The DUF2493 domain-containing protein from Planctomycetales posed a problem of mixed chemistry. Its site, built from helices and loops, set small nonpolar patches among many arginines, so a partner had to cover the hydrocarbon while leaving the charges paired or in water. The candidate was a 68-residue minibinder.

Target sequence: MKVLVCGSRGWTRKDLIFDQLQLLEGEVIVIHGAARGADTHAGEVAEELNFDVFACPADWKRYGRAAGIIRNRQMLDDYQPELVLAFVRNWGRSPGSRHTVDLALQRGLDVRVFDEAGPLEVEL

Starting binder: MNEIVEFEEDGIKYAIARDEDAEPDESPYFLWPKNNEKLFDEFVEEMMKMTDEELEELLKKALKKKNQ

Here is the predicted structure of the unmutated complex.
């Protein structure tokens, strides 16, 4: 199973990421965008759980202002994850995660969004 | 402190924001079409050409419409 994790650069609740990733069954591969916060914590949790990890940094030098949205689409295109988990401090102020979630919803993927208080219901 | 702002132009829905958590070597601006993934490649070309001033002006216009 391939799972994409995104979220806020200020996300600190590594335990909440652990709670969701530990529920996944079979061989798990975690994909993340290599940003600080949720992405970095997801990589750490994946290592603790013996899951494989792919980090996908944005290429700011090559793509400038579009690097973030290009990277977000590339993660979905290249890895084709079955599940997207987003961990956001403020859903209205997390544009990178919002972009990734928007794409995943358009593709009909299983998307689960959390803030520090628990699961959020989100739509396009 | 900029929240994500949604707007519509020529029948296409967009989202725009300035990410307050961007690193100094990253662009803080996000702009994407919400419901038309087929336009992504053309949109990327345009975004790479825009200046920070143009993106900030677009954000201000989107906020202005929202508050009306």

All structures and outcomes described here were computed, and none was measured. At the start, the binder's strands lay over target P95, its first helix ran along target A66, I69 and I70, and its acidic side chains met the surrounding arginines. Each step altered the working design, the best one found up to that point.

## Step 1: D21E

Lengthening an acidic loop residue with D21E left predicted affinity about the same. Binder D21 had rested against target R9 and made a backbone hydrogen bond to target R36. Glutamate still lay against R9 but bonded instead to the target backbone at R9 and G10, apparently an even trade. The change was not kept.

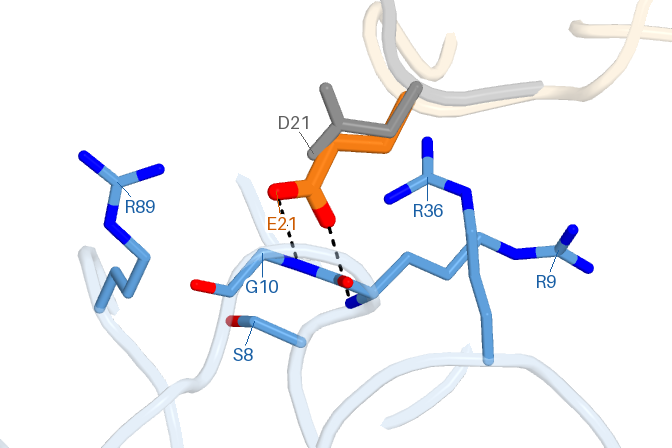
D21E near target R9, G10 and R36, with the old side chain gray, the new one orange and target residues blue. Each close-up shows one of several predicted models, with close polar atoms joined by dashes; the description keeps to bonds found in a majority of the models.

## Step 2: M50W

M50W was predicted to be harmless, but offered no gain and was dropped. This binder loop residue hydrogen-bonded to target R65 through its backbone, both before and after. A main-chain interaction can survive a change of side chain, which probably explained the tolerance.

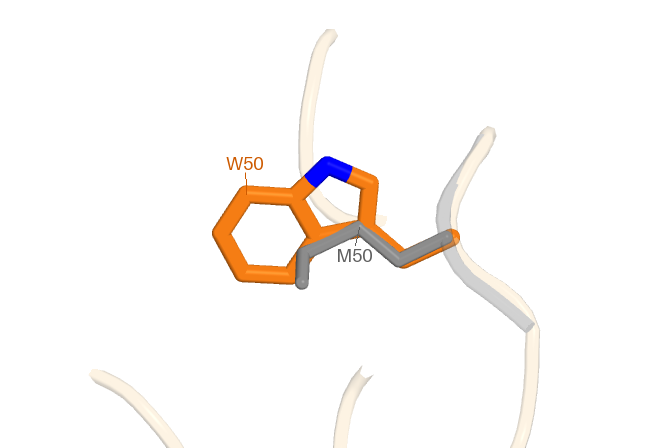
M50W, with no target residue near enough to be drawn.

## Step 3: E3D+F40L

With E3D+F40L, computed binding held steady, and neither change was retained. The shorter acid at binder position 3 stayed paired with target R93, though it no longer lay against it. In the first helix, leucine kept the phenylalanine's contacts with target I69 and R73 but lost I70. New backbone hydrogen bonds to target Q106 may have offset the losses.

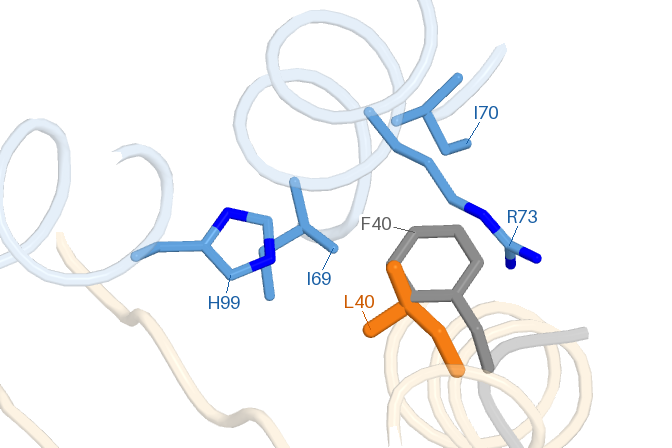
F40L beside target I69, I70, R73 and H99.

## Step 4: D41A

D41A made no appreciable difference to predicted affinity. It removed a salt bridge between the binder's first helix and target R73, and alanine found no lasting contact of its own. Ion pairs often barely repay the cost of taking their charges out of water, as may have been true here. The working design kept D41.

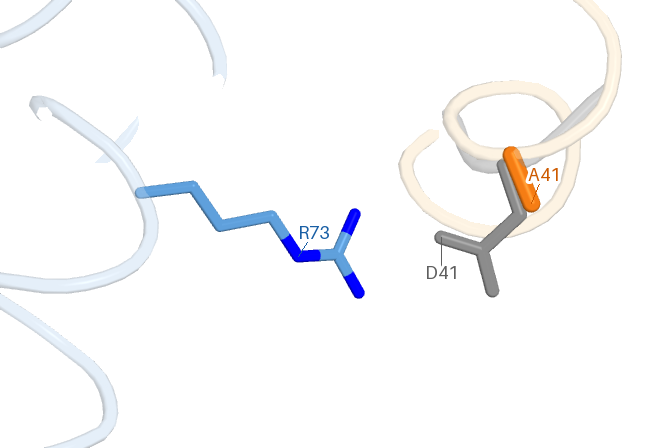
D41A opposite target R73.

## Step 5: F30V+M48Y

The modelled interface deteriorated with F30V+M48Y, and the pair was discarded. From the binder's third strand, F30 had spanned target I69, P95 and G96, whereas valine reached only P95. In the first helix, tyrosine preserved the methionine's contact with target Y63 and added G64. Loss of the phenyl ring seemed the likelier cause, although this step did not separate the changes.

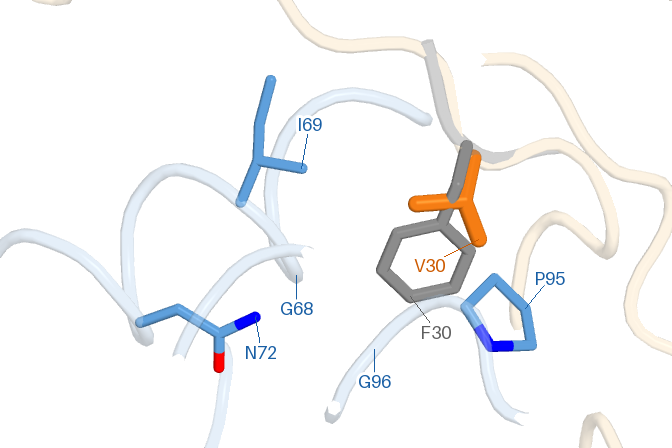
F30V facing target I69, P95 and G96.

## Step 6: I4L

I4L gave a poorer predicted binder and was set aside. Binder I4 had fitted along target G92, R93, S94, P95 and R98, with a hydrogen bond between its backbone and that of G92. Leucine held only R98, and binder W32 also lost touch with target P95. Since the two residues are isomers, the fit probably depended on where the side chain branched.

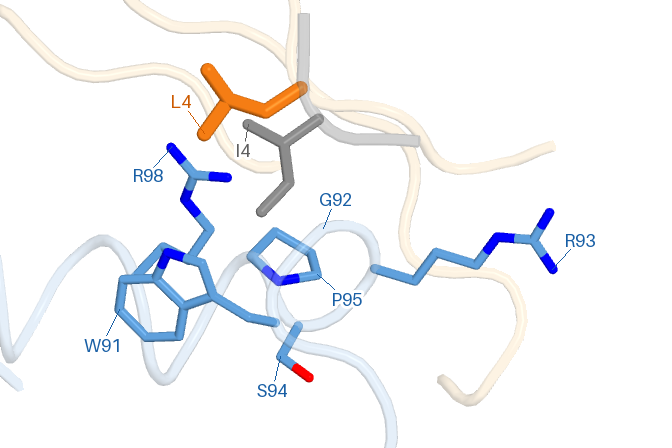
I4L against the target stretch from W91 to P95, and R98.

## Step 7: P33R+M47W

Predicted affinity fell with P33R+M47W, so neither was kept. Binder position 33, in the third strand, only grazed target Q106 in either form. Tryptophan in the first helix retained the methionine's contacts with target R65 and A66 and added I69. These contacts did not explain the decline; an extra positive charge, the loss of proline's rigidity or the bulk of the indole could each have contributed.

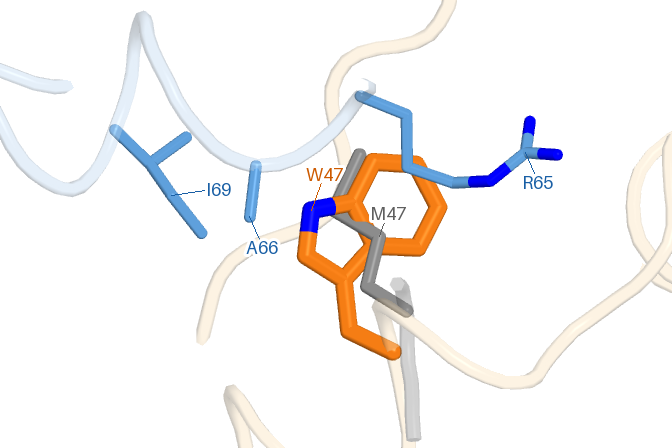
M47W next to target R65, A66 and I69.

## Step 8: W32R

W32R sent computed binding sharply down and was rejected. The binder's third-strand tryptophan had covered target P95, R98 and H99 while hydrogen-bonding to D102. Arginine kept H99 and formed a salt bridge with D102, but left P95 and brought its charge close to R98. Binder K34 also lost its own pairing with target D102. A flexible cation was apparently no substitute for a broad, neutral ring bearing a hydrogen-bond donor.

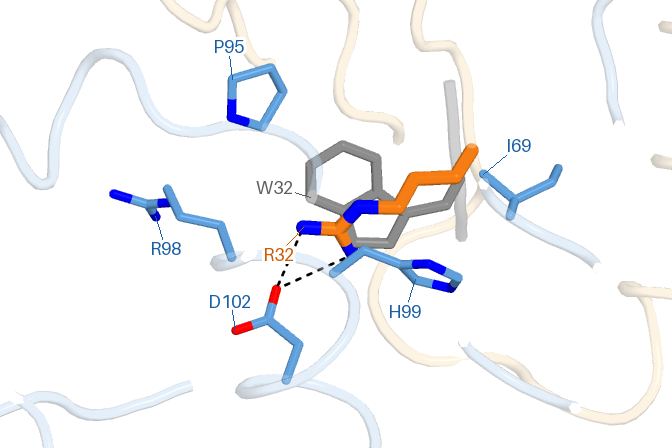
W32R among target P95, R98, H99 and D102.

## Step 9: M47L

Predicted affinity rose with M47L, which entered the working design. Leucine lay against target R65 and A66 just as methionine had, so its partners alone did not account for the gain. Leucine suits helices and has fewer rotatable bonds, and it may have filled the same space with a better-defined shape.

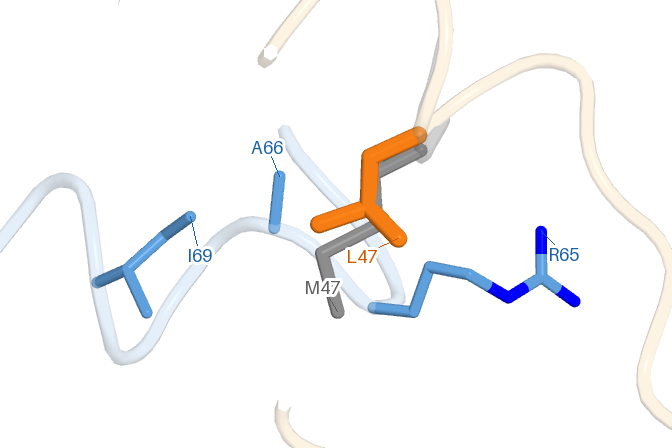
M47L next to target R65, A66 and I69.

## Step 10: F30L

F30L was predicted to be harmful and was not adopted. Like valine earlier, leucine touched target P95 but gave up I69 and G96; binder E3 also lost its salt bridge to target R93. Made alone, this change suggested that hydrophobicity was insufficient at position 30, and that the ring's reach and flat face mattered.

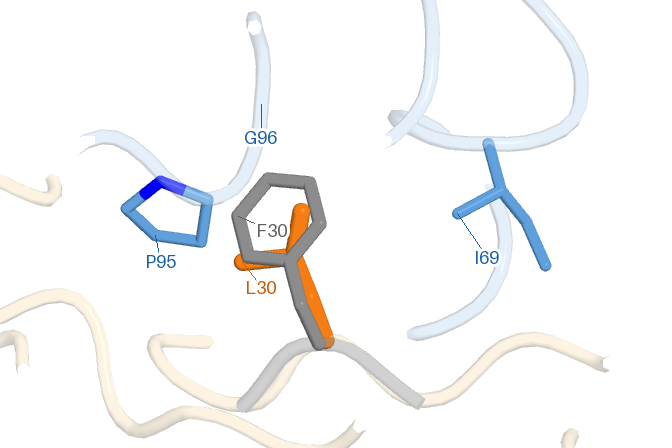
F30L facing target I69, P95 and G96.

## Step 11: F30V+N35P

Computed binding went down with F30V+N35P, and the working design stayed as it was. Valine again reached only target P95, while binder loop position 35 remained at the fringe of target Q106. An effect of proline on the backbone could not be excluded, but the result matched those of the other variants lacking F30.

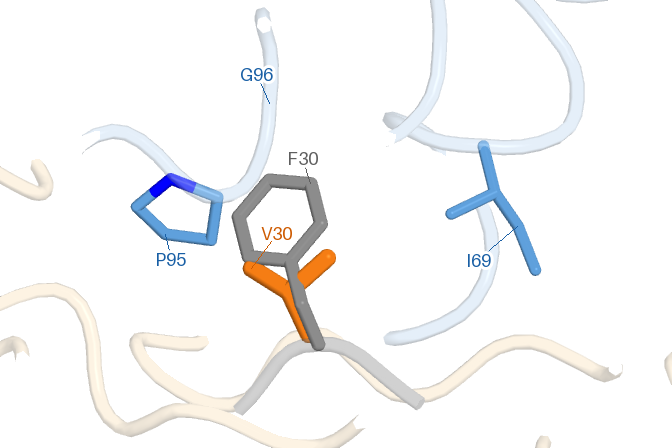
F30V with target I69, P95 and G96.

## Step 12: D25E+E37T

D25E+E37T was neutral for predicted affinity and was not carried forward. Either acid at binder loop position 25 merely brushed target W60. In the first helix, threonine gave up the glutamate's salt bridge to target R107 and most of its contact with L103. Those interactions appeared dispensable, unless D25E had masked their loss.

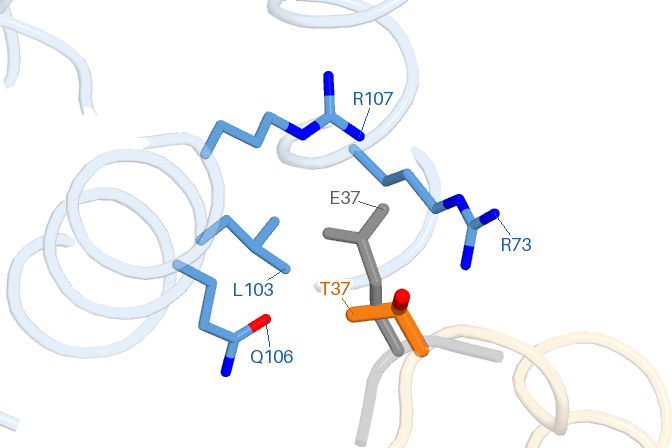
E37T near target R73, L103, Q106 and R107.

## Step 13: S27M+L31W

S27M+L31W produced a much poorer predicted binder and was discarded. In the binder loop, methionine extended the serine's contact with target R65 to W60 and G64. Third-strand position 31 scarcely reached target I69 before or after, but binder F43 lost its contact with that residue. The bulky tryptophan might have disturbed the binder's own packing, though neither change was tested alone.

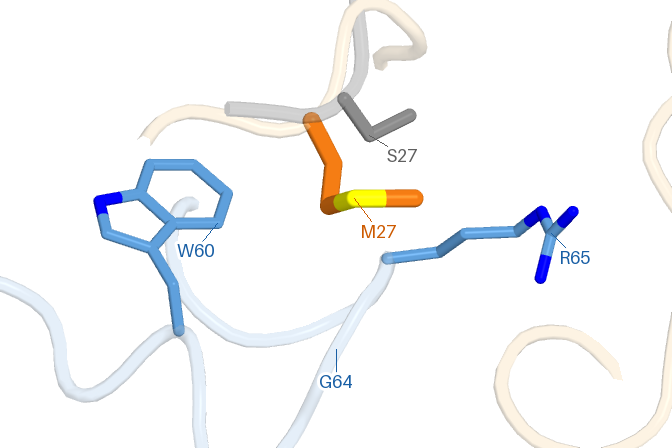
S27M beside target W60, G64 and R65.

## Step 14: A17K

The modelled interface deteriorated markedly with A17K, so alanine stayed. Its methyl group, on the binder's second strand, had sat against target P95. Lysine touched both P95 and R93, which probably meant forcing a long, positive side chain into a confined space beside a target arginine.

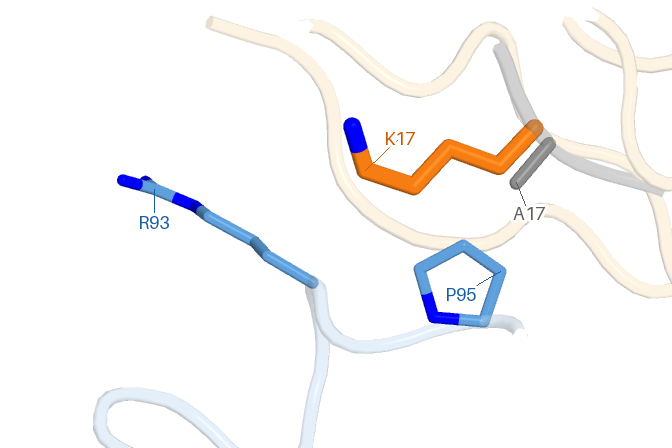
A17K against target R93 and P95.

## Step 15: K34N+D52Q

With K34N+D52Q, predicted affinity fell, and both changes were dropped. Asparagine in the binder loop kept the backbone hydrogen bond to target Q106 and removed a like charge near R98, but forfeited the salt bridge to D102. Glutamine in the second helix lost the aspartate's pairing with target R65. One or both ion pairs may therefore have been useful.

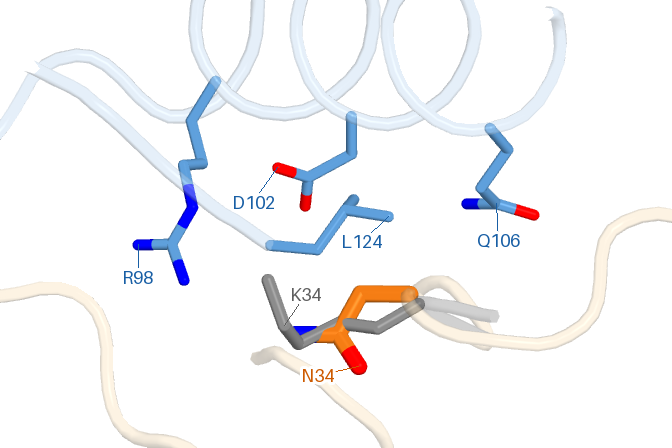
K34N near target R98, D102 and Q106.

## Step 16: M1S+N2G

The modelled interface improved with M1S+N2G, and both joined M47L in the working design. Binder M1 had lacked a stable partner, whereas serine hydrogen-bonded to target R93, which no longer paired with binder E3. Position 2 stayed at the margin of target G92 and R93. Glycine's flexibility may have helped the serine into place, but the credit could not be divided.

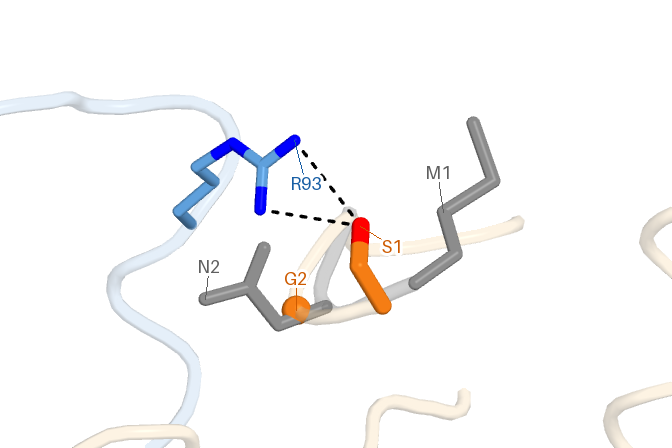
M1S+N2G beside target R93.

## Step 17: S27A

Computed binding was essentially unchanged by S27A, which was not retained. Alanine kept the loop serine's contact with target R65 and added W60, while binder L55 lost touch with R65. The serine hydroxyl thus seemed unnecessary.

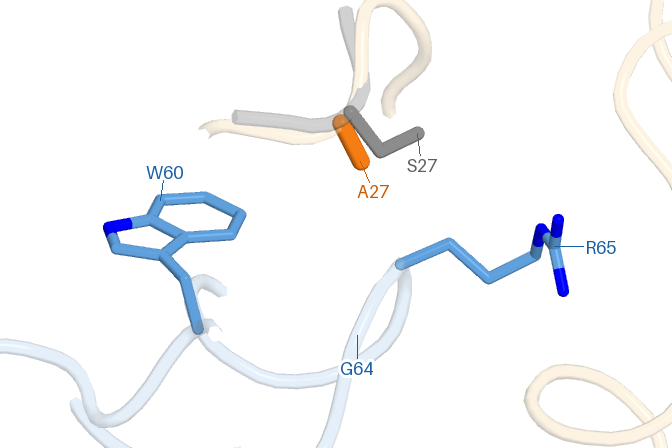
S27A beside target W60, G64 and R65.

## What the predictions favored

The best design overall carried M1S+N2G+M47L. It was a far better predicted binder than the starting design, and its interface was modelled with confidence.

Final binder: SGEIVEFEEDGIKYAIARDEDAEPDESPYFLWPKNNEKLFDEFVEELMKMTDEELEELLKKALKKKNQ

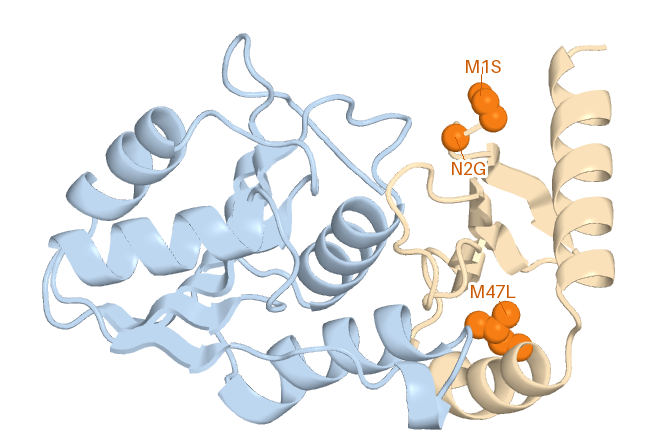
The final complex, with the target pale blue, the binder pale orange and the side chains that differ from the start as orange spheres.

The predictions favored a close nonpolar fit around target P95, supplied by binder I4, A17, F30 and W32. That meant β-branched isoleucine at position 4, a small side chain at 17, an aromatic ring reaching target I69 at 30, and an indole that could also bond to target D102 at 32. Nearer the edges, they favored leucine at binder position 47, against target R65 and A66, and a serine-glycine start to the chain beside target R93.

Salt bridges appeared unequal in value. Those of binder E3, E37 and D41 were each absent from a variant that suffered no predicted penalty, whereas K34 and D52 were better kept, at least as a pair. The changes to avoid were smaller aliphatic residues at binder position 30, leucine at 4, long cations at 17 or 32, and the bulky combinations P33R+M47W and S27M+L31W. Touching more of the target did not reliably raise predicted affinity, which seemed to depend more on matching the shape of its nonpolar patch.